# Nanobody designs against a biotin carboxyl carrier protein

The target is the biotin carboxyl carrier protein of acetyl-CoA carboxylase from an Armatimonadota bacterium.

Target sequence: MSDTKKQIERLVRLLDEHGLTGLRVRDGDRIIEVRRDLAQAGAPAVGQSPAAESEPDGVPVPSPMVGVFYRQPSPDEPHYVEVGDRIERGQVIGLIEAMKVFNEVESPVAGIVTAVLAESGALVQEGDPIMLVRTTG

Starting nanobody, numbered sequentially like the target: EVQLQESGGGLVQAGGSLRLSCAASGRTYGIMIMGWFRQAPGKEREFVAEIRLFTGDTYYADSVKGRFTISRDNAKNTVYLQMNSLKPEDTAVYYCAAFHKFLGGYAYWGQGTQVTVSS

Modelled complex:
């Protein structure tokens, strides 16, 4: 319950930041979908007092450079990671290409991938969030 | 190792059309871009066209823009060069090349196919 409310609030922030009309995220066997004008946050199921830990929505993994992002090592290969995967610090999660120089992107954190924010072929800037990782899970 | 097999070269009259094919086989892991180069007698090899295999984005030499079209079929690991409105100055050996992300360049080359455009 409280995790679901936090997830919805995070997704709403992402919608606003990126100007989207809706966002769908797969979390295990369920799909969480948030659309513009979603008004109802769920009732607080548990008094959430300890907010001293890391952000509950997940840690963004930033792009280390400007370039074109790719989710997989080549067109014939599967994605490095998918939403719901457990990843480790230093694990390769994507590629960024600038001027035909291809650089592997490693995760700075371990955890569960909760969202992938950049698609293959998208231009990203240094610091742009590529994905979100829940480290306290 | 990746191997590149070109086909479709030949003799054609000026104003005509020809389609080249390049099939990639073997270890295609890490191939991100495929392209065509050409070398006329007595000249240096020059870039003609390339295509990013992921996005389909293309780039052409100025001398062929509007006449040549590069395309891809990722399921067949093949790229094509459709050459229209051919001119005698297009006469050259045409080479397919593959760009490997780890080697940082066009590291793999076909043996070339002759295209001859007669007046």
């Amino acid at each position: 319950m409280s995790d679901t409310k936090k997830q919805i609030e995070r997704l709403v922030r992402l919608l606003d930041e990126h100007g989207l009309t809706g966002l769908r995220v797969r979390d295990g066997d369920r799909i969480i979908e948030v659309r513009r004008d979603l008004a109802q946050a769920g009732a607080p199921a548990v008094g959430q007092s300890p907010a001293a830990e890391s952000e509950p929505d997940g840690v963004p993994v930033p792009s280390p450079m400007v370039g074109v992002f790719y989710r997989q090592p080549s067109p014939d290969e599967p994605h490095y990671v998918e939403v719901g995967d457990r990843i480790e610090r230093g694990q390769v999660i994507g590629l960024i290409e600038a001027m035909k120089v291809f650089n592997e992107v490693e995760s700075p954190v371990a955890g569960i991938v909760t969202a992938v924010l950049a698609e293959s072929g998208a231009l990203v800037q240094e610091g742009d969030p590529i994905m979100l990782v829940r480290t306290t899970g | 190792e990746v191997q590149l097999q070109e086909s479709g070269g030949g003799l054609v009259q000026a104003g005509g059309s020809l389609r080249l094919s390049c099939a990639a086989s073997g270890r295609t892991y890490g191939i991100m871009i495929m392209g065509w180069f050409r070398q006329a007698p007595g000249k240096e090899r020059e870039f003609v066209a390339e295509i990013r295999l992921f996005t389909g984005d293309t780039y052409y030499a100025d001398s062929v823009k509007g006449r040549f079209t590069i395309s891809r079929d990722n399921a067949k690991n093949t790229v094509y060069l459709q050459m229209n409105s051919l001119k005698p100055e297009d006469t050259a050996v045409y080479y397919c090349a593959a760009f490997h992300k780890f080697l940082g360049g066009y590291a793999y080359w076909g043996q070339g196919t002759q295209v001859t455009v007669s007046s």

All structures and effects on binding described here are computed predictions, not measurements.

## CDR2 and CDR1

The binder mutations R52→Y + L53→I improve the modelled interface. In CDR2, Y52 gives up arginine's salt bridge to target E97 and only grazes that residue, while I53 sits more firmly against target P75. CDR1 shifts its contacts, losing a hydrogen bond to target D76 and gaining one to S74. Neither mutation can take sole credit, and the pair becomes the incumbent.

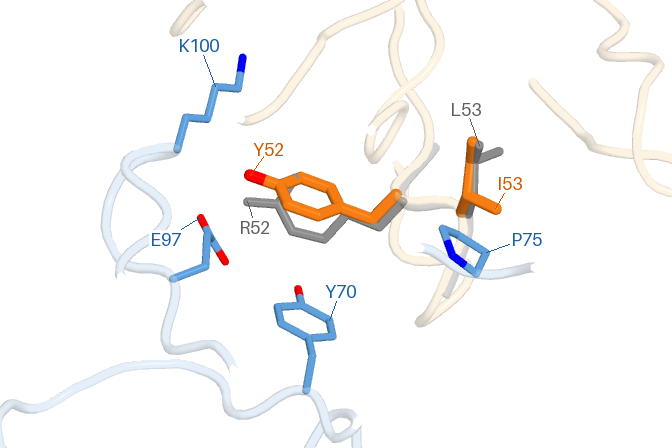
R52→Y + L53→I near target Y70, P75, E97 and K100, with old side chains gray, new ones orange and target residues blue. Only one of the repeated predictions is pictured each time, with dashes for its possible hydrogen bonds; the discussion ignores those that don't recur across predictions.

With Y29→R in CDR1, the design ranks far worse. Arginine forms a salt bridge with target E77 but loses the ring's contacts with target P73 and S74, and the backbone hydrogen bond from binder G30 to target S74 disappears. The charge pair apparently cannot compensate.

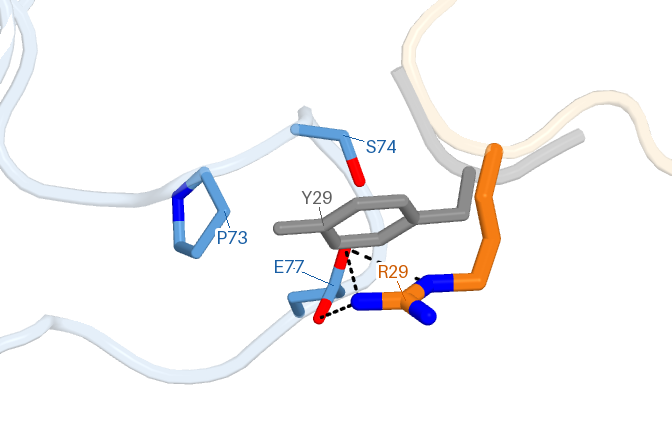
Y29→R beside target P73, S74 and E77.

The combination Y29→R + K101→A is predicted to improve binding and replaces the incumbent. In CDR3, alanine keeps lysine's contact with target F102 but drops its hydrogen bond to the target P73 backbone. Binder G30 now bonds to that backbone, and binder R29 and F102 both reach P73. Since Y29→R alone ranks far worse, K101→A makes the difference in this background, perhaps by freeing room around the proline.

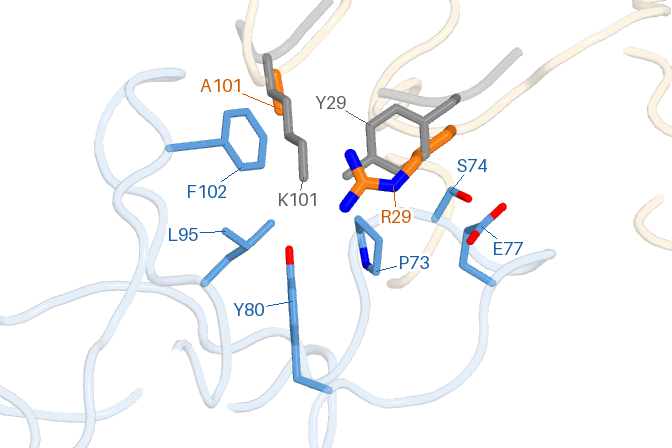
Y29→R + K101→A with target P73, E77 and F102 among the surrounding residues.

The modelled interface deteriorates sharply with T28→H + G30→P. Histidine touches target E77, but proline has no amide hydrogen and cannot donate a backbone hydrogen bond as glycine can. The bond to target P73 is lost, as are binder R29's contacts with the target loop. Proline is the likelier cause, though it is not tested alone.

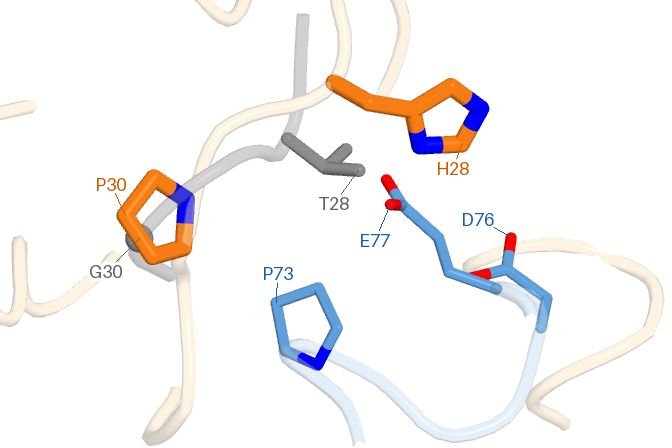
T28→H + G30→P near target P73, D76 and E77, with the old binder laid onto the new pose.

## CDR3 and its neighbours

The design carrying T28→I + F102→Y ranks worse. I28 brings a nonpolar side chain against target D76. In CDR3, Y102 hydrogen-bonds to target Y80 and touches L95 and E104, but loses phenylalanine's contact with target P73. Either change could outweigh the new bond.

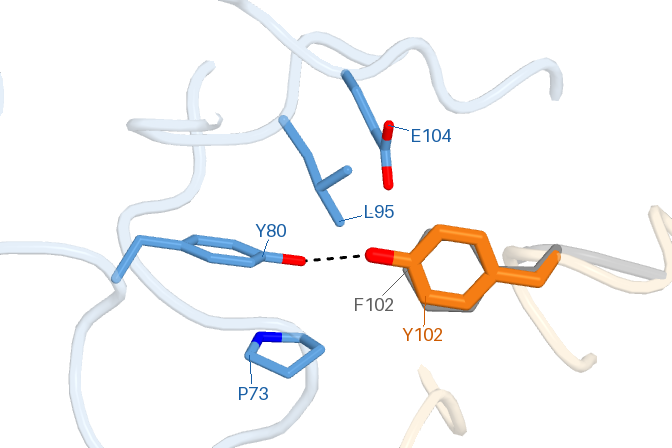
F102→Y among target P73, Y80, L95 and E104, with the old binder laid onto the new pose.

R29→K + F102→M is expected to give a weaker binder. Lysine preserves arginine's contacts with target P73 and E77, whereas methionine leaves target P73 and L95 for E104. This suggests that the nonpolar patch is better covered by a ring than by a flexible chain.

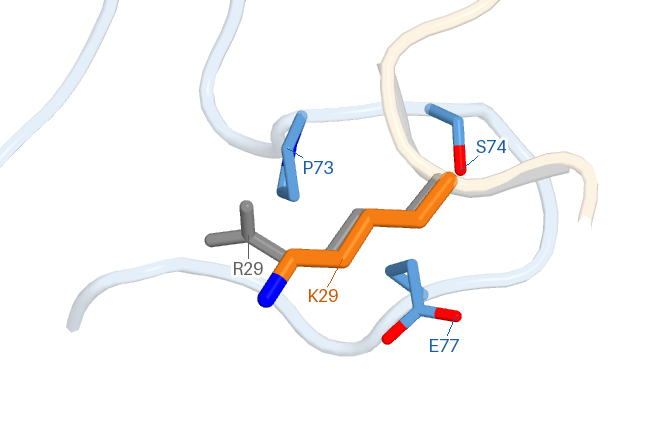
R29→K beside target P73, S74 and E77, with the old binder laid onto the new pose.

The CDR3 pair F99→Y + Y106→K is predicted to destabilize the complex severely, leaving no reliable binding mode. In the incumbent, binder F99 lies against target K100 and F102, and binder Y106 brushes target K100. An added hydroxyl or a positive charge near that lysine could be responsible.

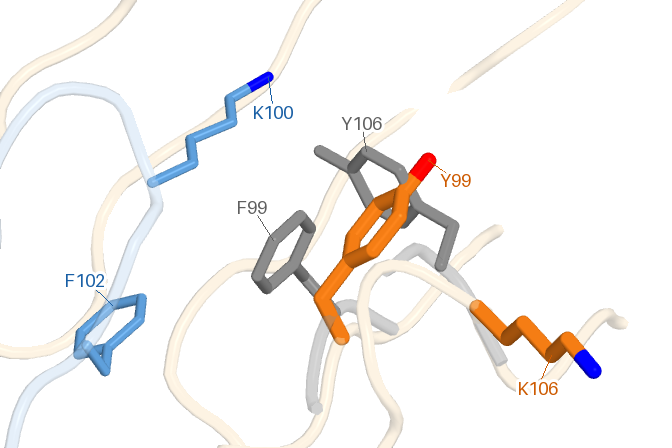
F99→Y + Y106→K near target K100 and F102, with the variant laid onto the earlier design's pose.

## CDR2 and CDR3 across the target's strands and loops

With F54→I + D57→I in CDR2, the modelled interface improves, and this design becomes the incumbent. I54 retains contact with target Y70, S74 and P75 but not Q72 or S120, and position 57 has no lasting contact before or after. Binder M32, T55 and framework N74 gain contacts with target P73, Y70 and P75, respectively. The smaller residue at 54 may allow closer seating, although the removal of a charge at 57 could also contribute.

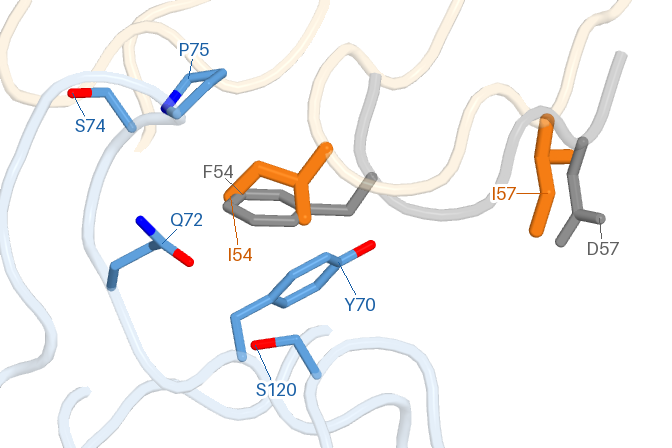
F54→I + D57→I with target Y70, Q72, S74, P75 and S120.

F99→L alone ranks far worse. Leucine still touches target K100 and F102, but binder T28 loses the hydrogen bond it makes to target D76 in the incumbent, and binder F102 leaves target P73. The ring at 99 may help position the other contacts.

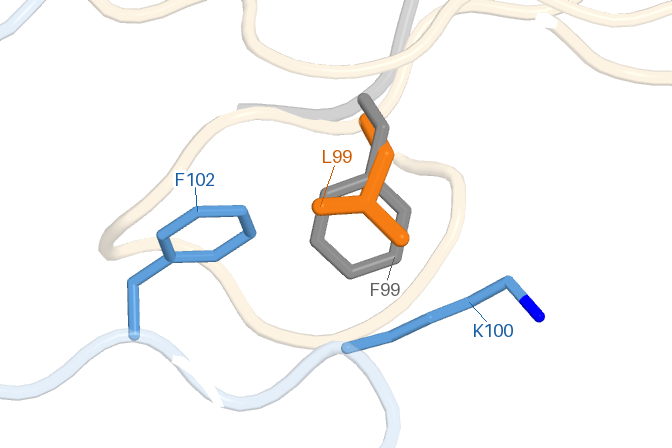
F99→L against target K100 and F102.

Y52→N + H100→D is predicted to impair binding greatly. In the incumbent, Y52 rests against target E97 and hydrogen-bonds to it, whereas the shorter asparagine bonds to target Y70 instead. Binder position 100 makes no persistent contact with either side chain, but binder F102 loses target L95. Losing the E97 interaction is a plausible cause, though an indirect effect of aspartate remains possible.

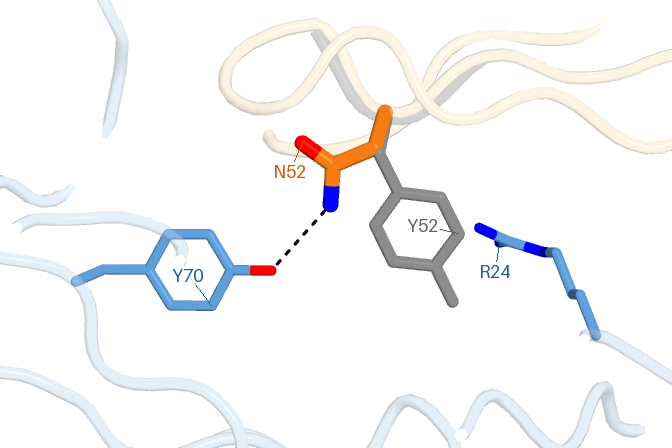
Y52→N near target R24 and Y70, with the old binder laid onto the new pose.

A much weaker binder is expected from T28→N + F102→W. Asparagine keeps the hydrogen bond to target D76. Tryptophan adds one to target E104 but loses L95, and binder N74 parts from target P75. The larger ring may fit poorly here; as with tyrosine, a new hydrogen bond accompanies a lost nonpolar contact.

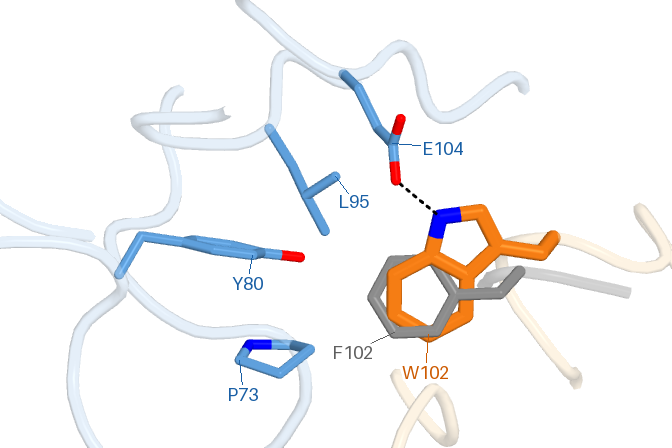
F102→W among target P73, Y80, L95 and E104, with the old binder laid onto the new pose.

The design with Y52→I + A101→W ranks far worse and cannot be placed confidently on the target. Isoleucine cannot supply tyrosine's hydrogen bond to target E97, and tryptophan adds considerable bulk where alanine meets target F102. This design alone cannot separate the two effects.

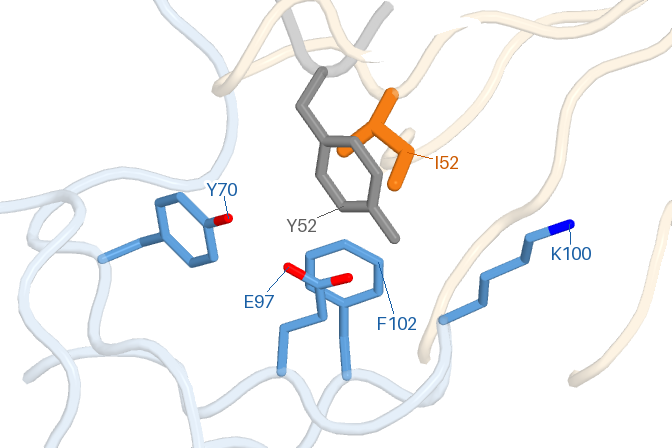
Y52→I with target Y70, E97, K100 and F102.

T28→A + Y106→R also causes a large predicted loss of binding, with no dependable arrangement of the complex. Alanine lacks the hydroxyl that can bond to target D76, and arginine may be repelled by target K100.

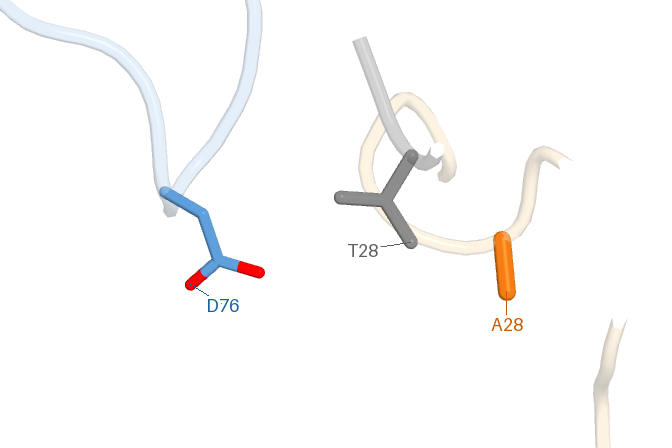
T28→A beside target D76.

On its own, Y52→I ranks far worse, again without a well-defined complex. It therefore suffices to explain the earlier result with A101→W. Together with the asparagine design, it suggests that position 52 needs both reach and a hydrogen-bond donor for target E97.

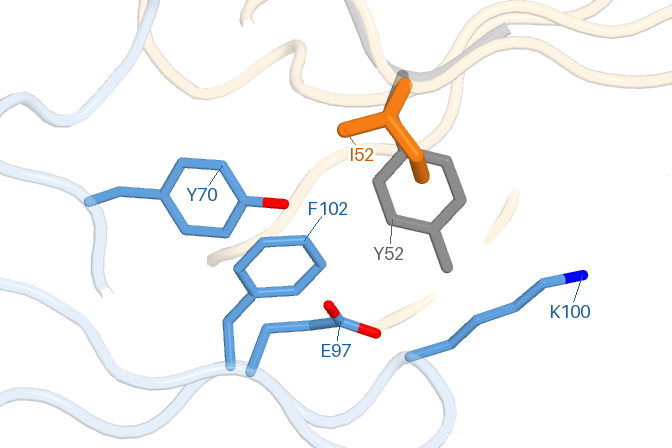
The single mutation Y52→I with target Y70, E97, K100 and F102.

The modelled interface deteriorates markedly with Y106→L. Tyrosine's light touch on target K100 vanishes and the binder shifts, losing the hydrogen bonds from its T28 and G30 and the contact between its R29 and target P73. So slight a direct contact hardly explains this, and the ring may instead support the shape of CDR3. Because leucine is neutral, repulsion cannot account for every result at 106.

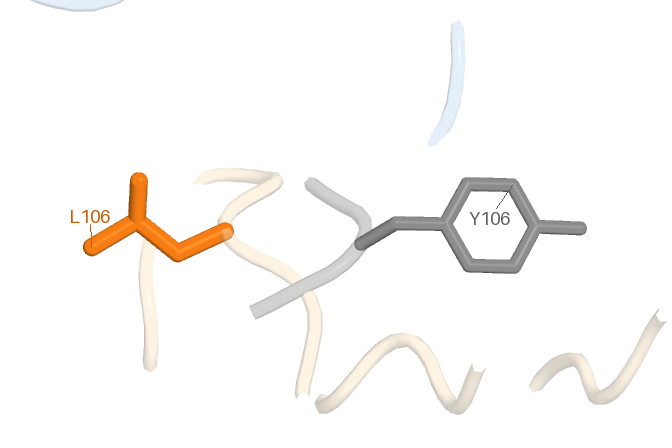
Y106→L, with the old binder laid onto the new pose and no target residue close enough to be drawn.

## CDR1 and CDR2 along the proline-containing loop

R29→Y + T55→M is predicted to destabilize the complex heavily, and no trustworthy pose emerges. Restoring tyrosine removes the salt bridge that R29 makes with target E77 in the incumbent, while methionine lengthens a side chain already against target Y70. Earlier designs accommodate Y29, which casts suspicion on M55, but the background has since changed.

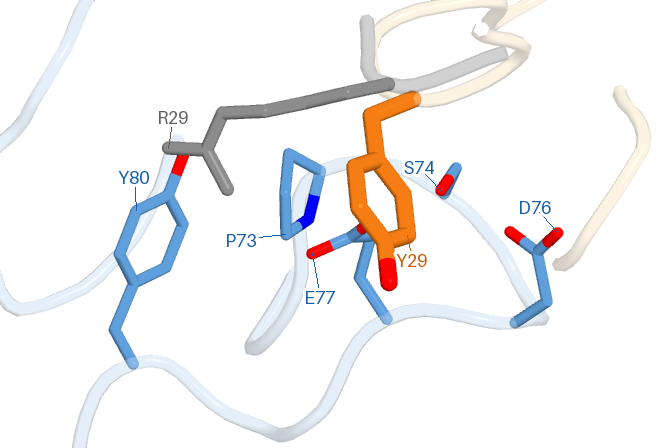
R29→Y near target P73, S74, D76, E77 and Y80, with the variant laid onto the earlier design's pose.

The reversion I53→L ranks better and is carried forward. Both side chains lie against target P75, so the contacts do not explain the gain.

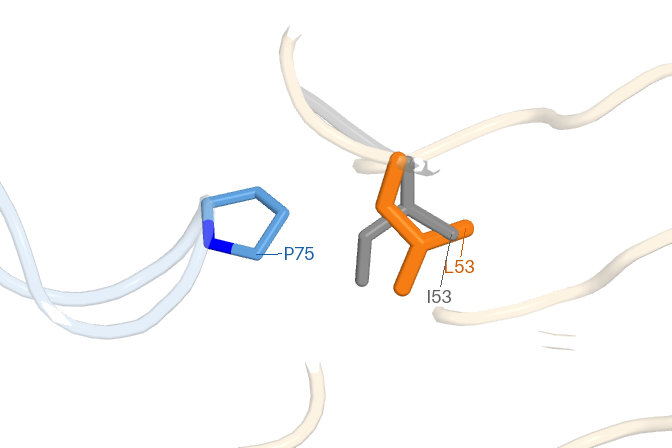
I53→L against target P75, with the old binder laid onto the new pose.

## The complete interface

This design is the best overall, ranking far better than the start with a confidently predicted interface. It carries Y29→R, R52→Y, F54→I, D57→I and K101→A.

Final sequence: EVQLQESGGGLVQAGGSLRLSCAASGRTRGIMIMGWFRQAPGKEREFVAEIYLITGITYYADSVKGRFTISRDNAKNTVYLQMNSLKPEDTAVYYCAAFHAFLGGYAYWGQGTQVTVSS

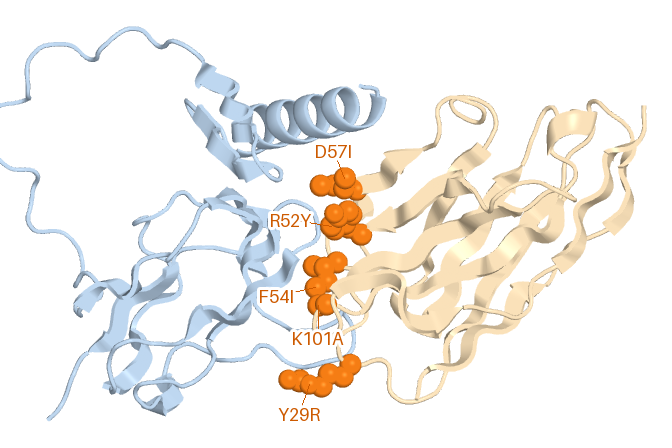
The final complex, with the target pale blue, the binder pale orange and side chains that differ from the start as orange spheres.

The predictions favor a binder that closely follows the target loop from P73 to E77. In CDR1, this means threonine at 28 bonding to target D76, glycine at 30 bonding to the target P73 backbone, and arginine at 29 pairing with target E77, the last favored here only alongside alanine at 101. Aliphatic binder residues L53 and I54 cover target P75, while binder M32, I54 and T55 meet target Y70.

Elsewhere, the predictions favor tyrosine at 52 for target E97 and phenylalanine at binder 102 for target P73 and L95. Binder F99 and I33 lie against target K100 and F102, and the untested binder E50 forms a salt bridge with that lysine. Binder Y106 appears important despite minimal contact.

The clearest changes to avoid are aliphatic replacements for the rings at binder 52, 99 and 106. With less certainty, since they occur only in pairs, the predictions also disfavor proline at 30 and substitutes for binder F102, even those that add a hydrogen bond.